# Changes to a minibinder for a bacterial response regulator receiver protein

Target, a bacterial response regulator receiver protein (possibly a single domain): MSRLLVVDDEANIRLLYSEELSDEGYSVETAATIAEAVEKLEQQAFDLAVLDIKLKNESGIELLQKIVKERHDMPVILCSAFSCYKDDFSAWLADSYVVKSGDMTELKEEIKRVLAKKAQRRAAGM

Starting binder: SNLSPREERILKLIIEAVKELMKVKTREAYRDIVLKYLDKFDDGDDKEAFYFGAMELYKEEAAAQ

Co-folded model of the target and the binder:
């Protein structure tokens, strides 16, 4: 069972994503702040993080930088209300970018794709 | 009117970072450059502005080649 971390300062988004992704068979933890996210990352391993770019008084780019610098080897999907950033992020620290929507089809598809790619890299490197 | 000193610094660093990014070919080298430049900012909003500004300029420069 893949373990996901969802970081978003909006309680309704954390609830929606937790419920929808749990229904897909994931184990889901949520965080409202970077500090909560860092604490959870220190307490347990995650297979993927979904990270809102705009957090209250903070930026998701700050957490993305921390994750990559600390070598958690955990893929990150950036999530935003703004479609203007929707491009291939594979070279820019994050593994994907998804526009926030009440329709979670794209996010669910990207989670599957990113996790499958990680599994392929681990199999090849063994 | 003119950019604030804060905005001018962010733009300068965006341009510098993109020049470096255009010289490398590997995912790891790109990541190292982006991390190096993000470390030049203490403010999360400045990191965000740099990150997306650099990404947009890089795409424009890459498309022009």
């Amino acid at each position: 069972m893949s373990r996901l971390l969802v970081v978003d300062d909006e309680a309704n988004i954390r609830l929606l994503y937790s419920e929808e992704l749990s229904d897909e068979g994931y184990s889901v933890e949520t965080a409202a702040t970077i500090a909560e996210a860092v604490e959870k990352l220190e307490q347990q391993a995650f297979d993927l993080a979904v990270l809102d770019i705009k957090l209250k008084n903070e930026s998701g780019i700050e957490l993305l930088q921390k994750i990559v610098k600390e070598r958690h080897d955990m893929p990150v999907i950036l999530c935003s209300a703004f479609s203007c950033y929707k491009d291939d992020f594979s070279a820019w620290l994050a593994d994907s970018y998804v526009v926030k929507s009440g329709d979670m089809t794209e996010l669910k598809e990207e989670i599957k794709r990113v996790l499958a790619k990680k599994a392929q890299r681990r199999a090849a490197g063994m | 009117s003119n950019l604030s000193p804060r905005e001018e610094r962010i733009l300068k660093l965006i341009i510098e970072a993109v020049k470096e990014l255009m010289k490398v070919k590997t995912r790891e080298a790109y990541r190292d450059i982006v991390l190096k430049y993000l470390d030049k900012f203490d403010d999360g909003d400045d990191k965000e502005a740099f990150y997306f500004g650099a990404m947009e300029l890089y795409k424009e420069e890459a498309a022009a080649q």

All structures and binding outcomes here were predicted by computation, and none was measured in an assay.

## Trial 1: p.Tyr30Lys and p.Asp45Phe

These changes were expected to enhance affinity greatly over the starting binder. On binder helix 3, Asp45 had made no lasting contact, whereas Phe45 lay against target loop residues Asn57 and Glu58. On helix 2, Lys30 only grazed target Ala91, against which Tyr30 had rested. Replacing an acid near the target's Glu58 with a ring may have added packing and eased repulsion, although neither change was tried alone. The variant became the template, the design on which further changes were made.

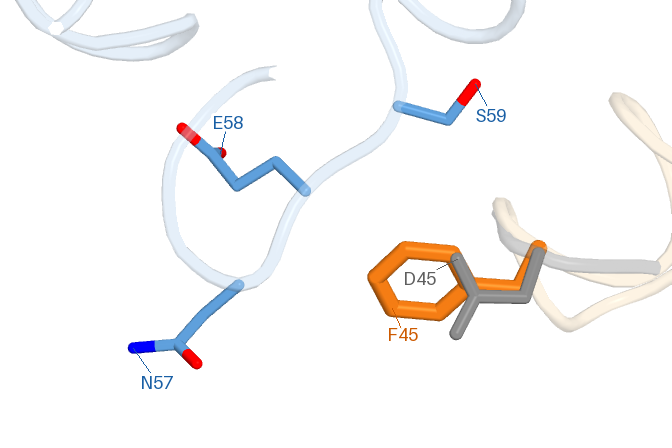
Binder p.Asp45Phe beside target Asn57, Glu58 and Ser59, with the old side chain gray, the new one orange and target residues blue. In every panel, a dashed line is a polar contact in that particular model; only those that persist from model to model count as bonds in the text.

## Trial 2: p.Leu38Asn and p.Tyr51Val

A large reduction in affinity was expected, and the complex could not be modelled reliably. In the template, Tyr51 on helix 3 sat among target Ile61, Leu64, Phe89, Trp92 and Leu93, while Leu38 on helix 2 touched target Gln65. Valine was probably too short to fill that hydrophobic site, and asparagine offered less nonpolar surface than leucine. Neither change was kept.

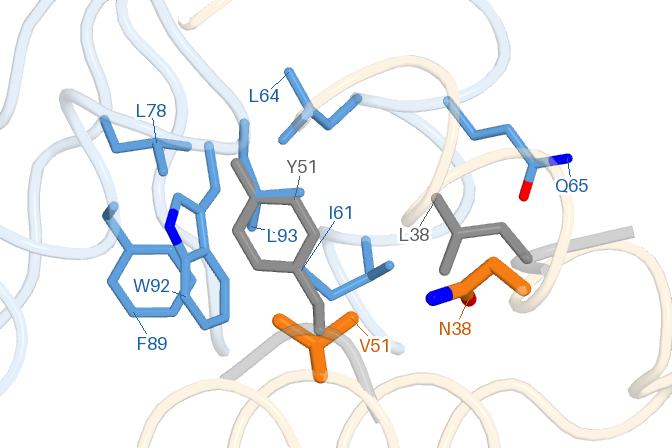
Binder p.Tyr51Val and p.Leu38Asn with target Ile61, Leu64, Gln65, Phe89, Trp92 and Leu93.

## Trial 3: p.Arg31Met and p.Phe45Asp

This pair was expected to leave affinity essentially unchanged. On helix 2, Met31 kept the contact with target Leu93 but not Arg31's reach to Val68. Asp45 gave up the ring's packing, while binder Arg27 and Gly44 gained hydrogen bonds to the target. Either these differences cancelled or Phe45 mattered less than trial 1 suggested. The template stayed.

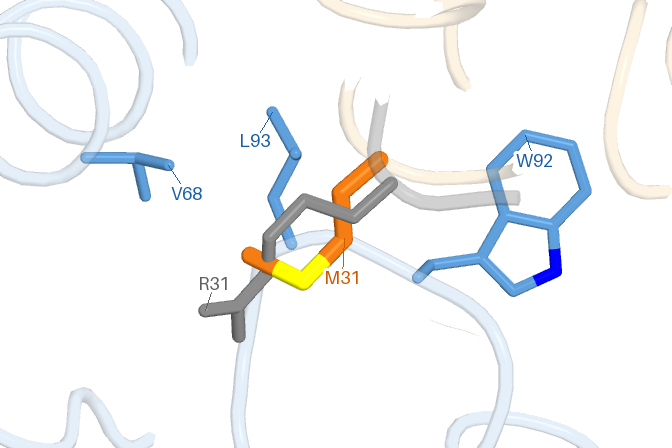
Binder p.Arg31Met near target Val68, Trp92 and Leu93.

## Trial 4: p.Lys12Arg and p.Glu60Ala

No appreciable effect on affinity was expected. Binder positions 12 (helix 1) and 60 (helix 3) made no persistent target contact before or after, which fitted the neutral result. The changes were not adopted.

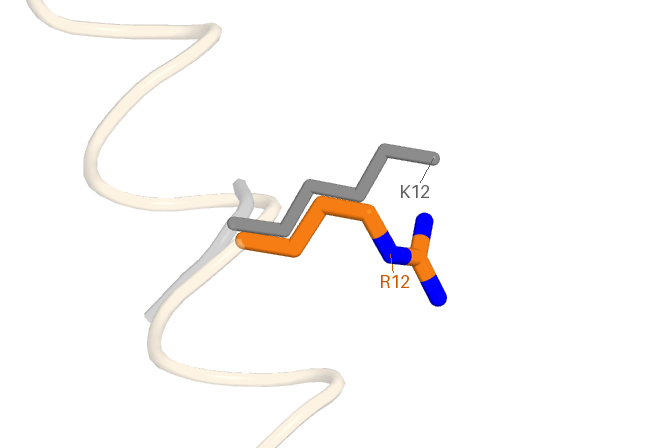
Binder p.Lys12Arg, with no target residue close enough to draw.

## Trial 5: p.Asp39Ser, p.Phe45Asp, p.Glu48Arg and p.Ala54Gly

Together, these were expected to reduce affinity sharply, and the binder shifted on the target. Glu48 on helix 3 had formed a salt bridge with target Lys54, hydrogen-bonded to Ser59 and lain against Ile53 and Ile61. Arg48 merely brushed target Glu58 and Ile61, plausibly because its positive charge was unsuited to a site beside lysine.

Ser39 on helix 2 preserved the hydrogen bond to target Gln65 but lost the salt bridge to Lys69. Binder Gly54 hardly reached target Trp92, which the alanine had contacted, and the Phe45 packing disappeared. The template was retained.

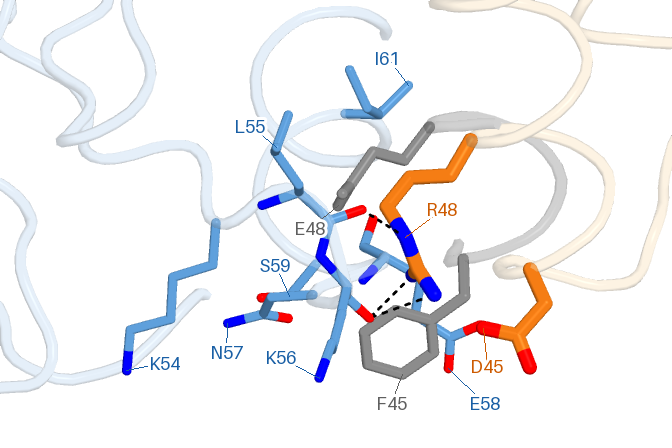
Binder p.Glu48Arg and p.Phe45Asp near target Lys54, Asn57, Glu58, Ser59 and Ile61.

## Trial 6: p.Ile15Lys, p.Arg31Met, p.Asp42Glu and p.Glu56Asp

The combination was expected to enhance affinity. Met31 again touched target Leu93 without reaching Val68, and Asp56 on helix 3 came within glancing distance of target Tyr85. Binder positions 15 (helix 1) and 42 (a loop) still had no steady partner. Binder Tyr51 gained a hydrogen bond to the backbone of target Leu93, while Phe52 lost contact with target Phe89. These small shifts did not clearly explain the gain. All four changes entered the template.

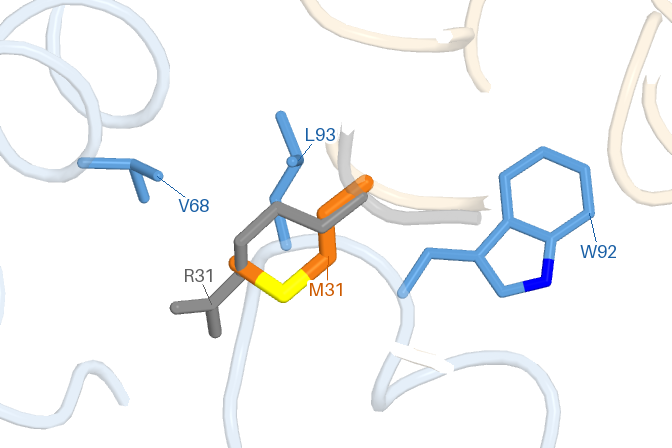
Binder p.Arg31Met alongside target Val68, Trp92 and Leu93.

## Trial 7: p.Gly44Leu, p.Phe45Glu, p.Lys47Ser and p.Phe52Ile

Affinity was expected to fall steeply with these helix 3 changes, and no dependable binding arrangement emerged. The template's Lys47 had lain along target Glu62 and hydrogen-bonded to Gln65, while Phe52 contacted target Ile53, Ile61 and Tyr85. The smaller replacements may have fallen short of those partners. Leucine could also have crowded the spot where Gly44 skimmed target Ser59 and Glu62, and Glu45 could have repelled target Glu58. The set was discarded.

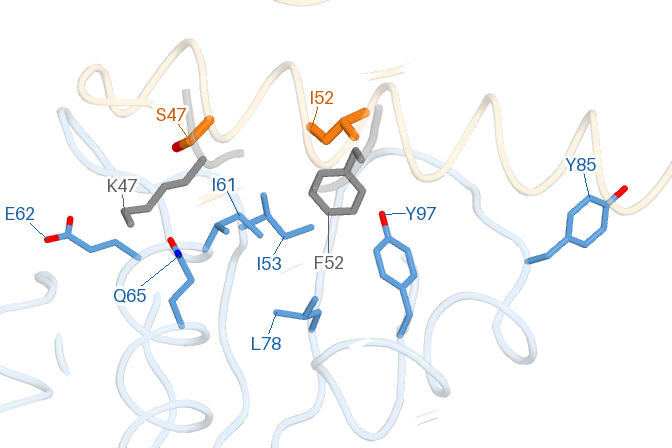
Binder p.Phe52Ile and p.Lys47Ser with target Ile53, Ile61, Glu62, Gln65 and Tyr85.

## Trial 8: p.Arg27Glu, p.Glu48Met, p.Tyr58Asp and p.Lys59Gln

This variant was expected to have much reduced affinity, with its placement on the target uncertain. Arg27 on helix 2 had hydrogen-bonded to the backbone of target Ala91, Trp92 and Ala94, a donor role that glutamate could not fill. Met48 and Gln59 lacked the charges for the salt bridges to target Lys54 and Asp87, respectively. Late in helix 3, aspartate was probably a poor substitute for the Tyr58 ring against target Trp92. None was carried forward.

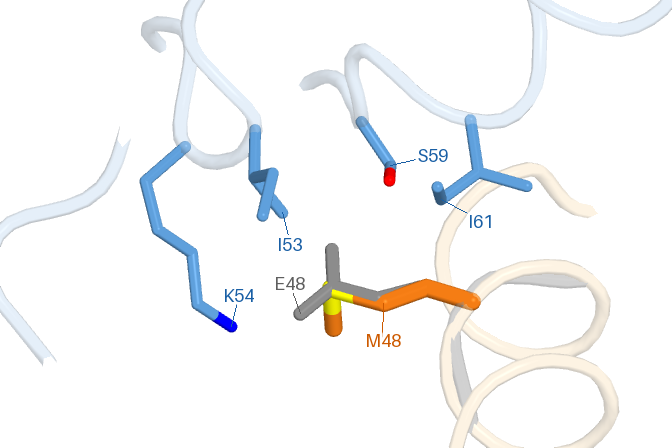
Binder p.Glu48Met, laid onto the template's pose, near target Ile53, Lys54, Ser59 and Ile61.

## Trial 9: p.Leu21Phe, p.Leu35Met, p.Tyr58Leu and p.Lys59Glu

Reduced affinity was expected from this set. Most packing survived: Phe21 on helix 1 and Leu58 still met target Trp92, with Phe21 also reaching Ala91. On helix 2, Met35 retained leucine's contacts with target Gln65, Val68, Lys69 and Leu93. Binder Glu59, however, touched target Tyr85 instead of Phe89 and lost the salt bridge to Asp87, making charge reversal a plausible, though unisolated, cause. The template stood.

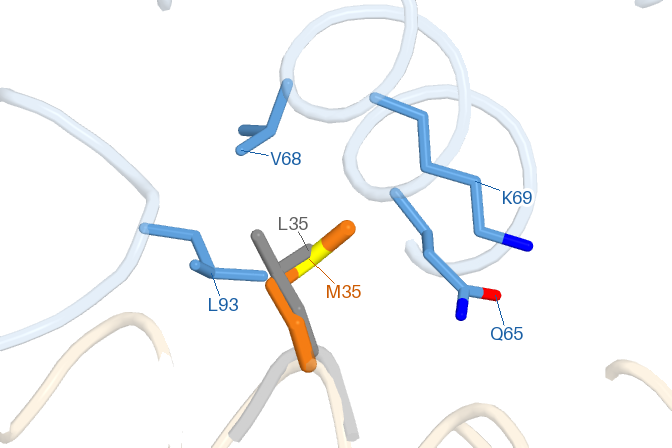
Binder p.Leu35Met among target Gln65, Val68, Lys69 and Leu93.

## Trial 10: p.Lys12Arg and p.Glu60Ala

On the newer template, this pair was expected to make little difference to affinity. Both positions remained out of contact. Binder Met55 and Asp56 engaged target Tyr85, while Tyr51 lost its hydrogen bond to the target backbone, hinting that this bond was dispensable. The pair was again left out.

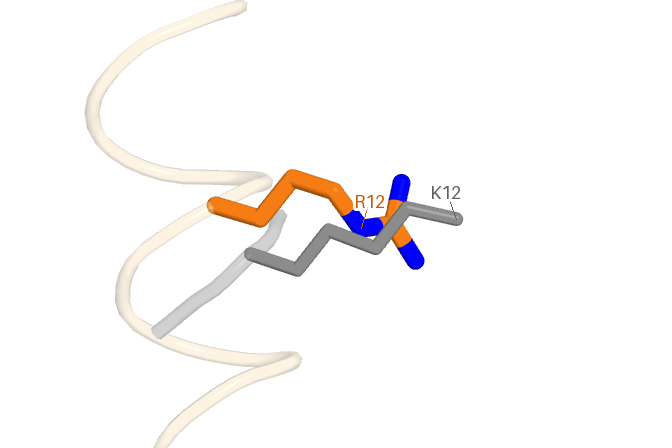
Binder p.Lys12Arg, with no target residue within drawing distance.

## Trial 11: p.Met31Lys and p.Tyr51Phe

The two changes were expected to reduce affinity. Lys31 touched target Val68 as well as Leu93. Phe51 stayed in the hydrophobic site and added contacts with target Phe89 and Trp92, but had no hydroxyl to bond to the Leu93 backbone. That loss may have contributed, although the bond had vanished without penalty in trial 10, so the contacts gave no firm explanation. The template was unchanged.

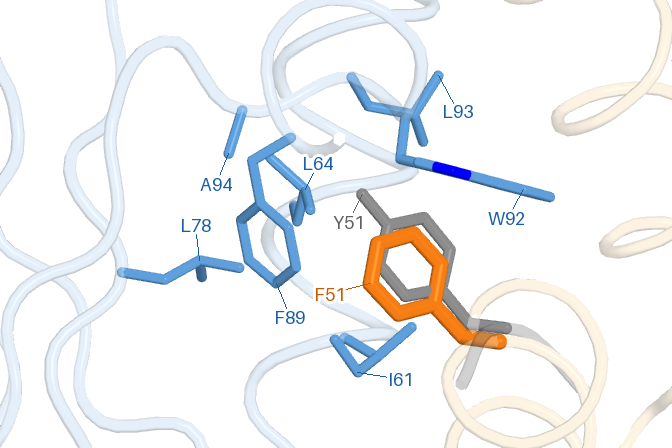
Binder p.Tyr51Phe amid target Ile61, Leu64, Phe89, Trp92 and Leu93.

## Trial 12: p.Asp39Ala, p.Phe52Trp, p.Met55Val and p.Tyr58Leu

A marked drop in affinity was expected, and no trustworthy complex was obtained. Ala39 could not reproduce aspartate's polar links to target Gln65 and Lys69. On helix 3, Trp52 may have been too bulky for the space by target Ile53, Ile61 and Tyr85. Valine probably lacked Met55's reach to target Phe89 and Trp92, and Leu58 removed a ring beside that same tryptophan. All were dropped.

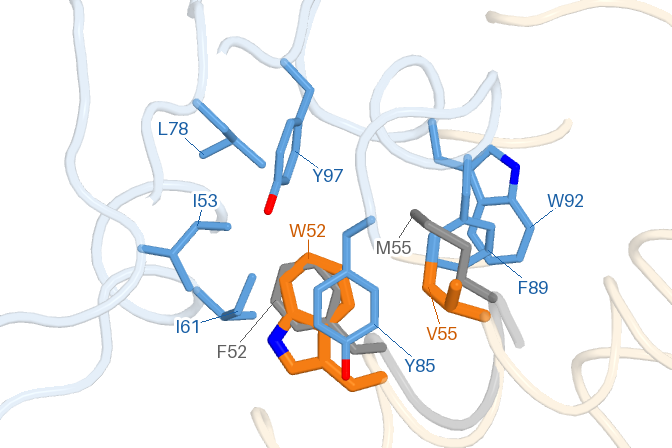
Binder p.Phe52Trp and p.Met55Val near target Ile53, Ile61, Tyr85, Phe89 and Trp92.

## Trial 13: p.Arg27Asn, p.Leu35Ser, p.Tyr51Phe and p.Phe52Ile

These changes were expected to reduce affinity substantially. Of Arg27's backbone partners on the target, Asn27 held only Ala91. Ser35 exchanged leucine's broad packing for a hydrogen bond from its backbone to target Gln65. Ile52 lost target Ile53 and Ile61 and scarcely met Tyr85. Phe51 packed widely, even reaching target strand residue Leu78, but apparently could not offset the shorter side chains around it. The template remained.

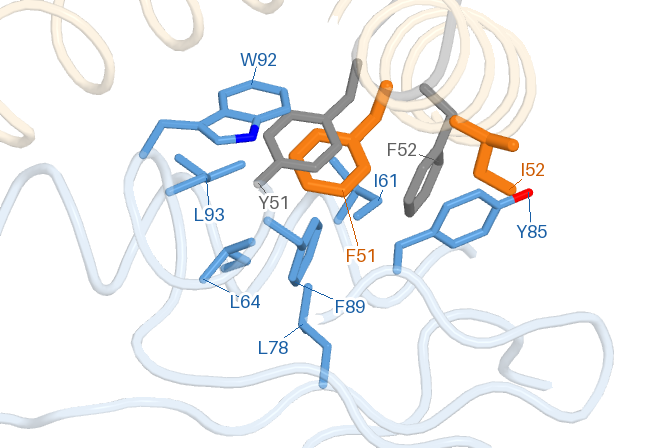
Binder p.Tyr51Phe and p.Phe52Ile with target Ile61, Leu64, Leu78, Tyr85, Phe89, Trp92 and Leu93.

## Trial 14: p.Met31Arg and p.Asp56Glu

Affinity was expected to hold roughly steady after these reversions. Arg31 regained target Val68 but approached the like-charged target Arg71, and Glu56 lost the faint contact with target Tyr85. The result suggested that the gain in trial 6 did not rest on Met31 and Asp56, leaving a possible indirect effect of binder Lys15 or Glu42. The reversions were not kept.

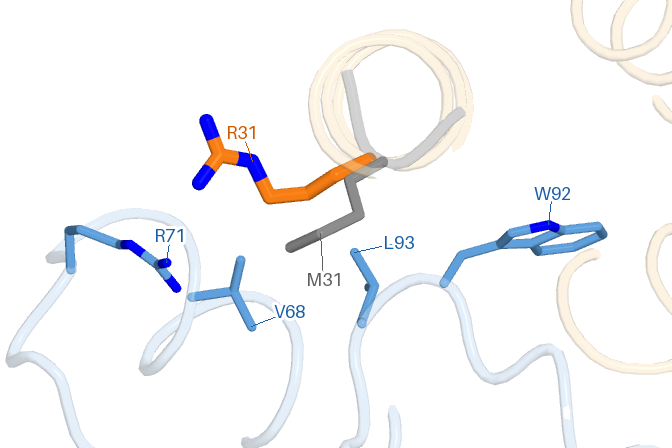
Binder p.Met31Arg near target Val68, Arg71, Trp92 and Leu93.

## Trial 15: p.Lys25Glu, p.Glu28Ser, p.Phe45Asp and p.Met55Phe

The set was expected to reduce affinity severely. Binder positions 25 (a loop) and 28 (helix 2) had no stable target contact in either form. Asp45 gave up the packing on target Asn57 and Glu58, a loss tolerated in trial 3. Phe55 kept target Phe89 and Trp92 and added Tyr85. A rigid ring may have fitted less comfortably than flexible methionine, but the contacts did not account for so large a decline. The template was kept.

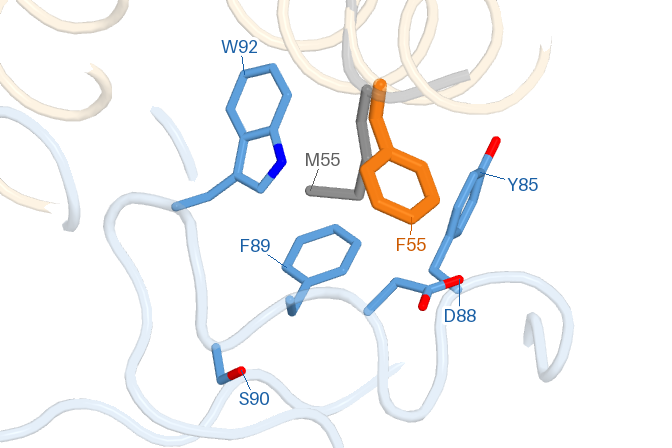
Binder p.Met55Phe beside target Tyr85, Phe89 and Trp92.

## Trial 16: p.Arg27Leu, p.Asp39Glu, p.Glu48Tyr and p.Asp56Arg

Greatly reduced affinity was expected here, and the binder found no convincing position. The Leu27 side chain could not donate arginine's hydrogen bonds to the target backbone, and Tyr48 could not form a salt bridge with target Lys54. Glu39 kept its charge but lengthened the side chain facing target Lys69, while Arg56 reversed a charge at the interface edge. The first two seemed the likelier causes. Nothing was carried forward.

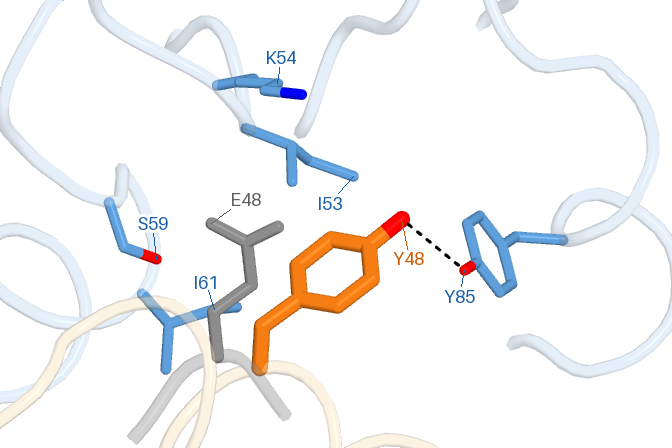
Binder p.Glu48Tyr near target Ile53, Lys54, Ser59, Ile61 and Tyr85.

## Trial 17: p.Val34Gln, p.Leu38Val, p.Phe45Met and p.Glu48Phe

These substitutions were expected to reduce affinity heavily, and the bound arrangement was unresolved. On helix 2, polar glutamine replaced Val34, which had nestled against target Trp92 and Leu93, and Val38 shortened the side chain facing target Gln65. Met45 removed the ring by target Asn57 and Glu58. Phe48 offered neither the charge nor the hydrogen bonding that had suited target Lys54 and Ser59. The changes were rejected.

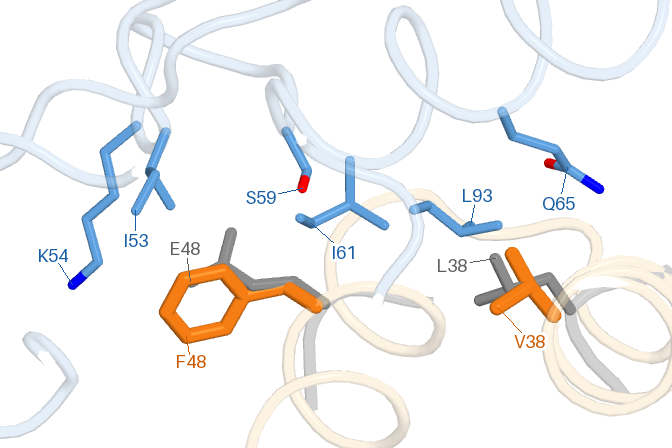
Binder p.Glu48Phe and p.Leu38Val with target Ile53, Lys54, Ser59, Ile61, Gln65 and Leu93.

## The resulting design and the target's preferences

The best design came from trial 6 and carried p.Ile15Lys, p.Tyr30Lys, p.Arg31Met, p.Asp42Glu, p.Asp45Phe and p.Glu56Asp. Its interface was modelled with confidence, and it was expected to have far higher affinity than the starting binder.

Final binder: SNLSPREERILKLIKEAVKELMKVKTREAKMDIVLKYLDKFEDGFDKEAFYFGAMDLYKEEAAAQ

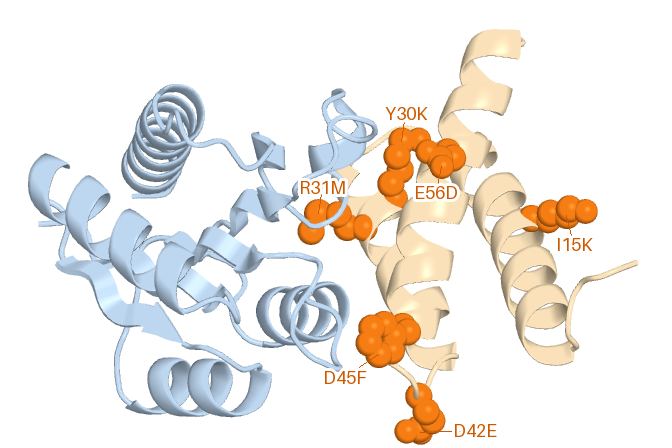
The final complex, with the target pale blue, the binder pale orange and side chains that differ from the start shown as orange spheres.

The predictions favored a hydrophobic core with polar partners around its edge, although changes always came in groups and individual roles remained inferences. In the core, binder Tyr51 and Phe52 supplied rings for the surface formed by target Ile53, Ile61, Leu64, Tyr85 and Leu93. Binder Leu21, Val34, Ala54, Met55 and Tyr58 surrounded target Trp92, while Leu35 and Leu38 lay along the target helix bearing Gln65. Phe45 covered target Asn57 and Glu58, with less certain benefit.

At the edge, the predictions favored acids at binder positions 48 and 39, facing target Lys54 and Lys69. They also favored long basic side chains: Arg27 for the target backbone around Trp92, Lys47 for target Glu62 and Gln65, and Lys59 for target Asp87. Binder positions 12 and 60 tolerated substitution, and position 31 accepted methionine or arginine.

Every variant that replaced Glu48 or Arg27 was expected to lose much affinity. The predictions also argued against removing the other salt bridges, shrinking the side chains at binder positions 35, 38, 51 or 52, and introducing bulkier rings at 52 or 55.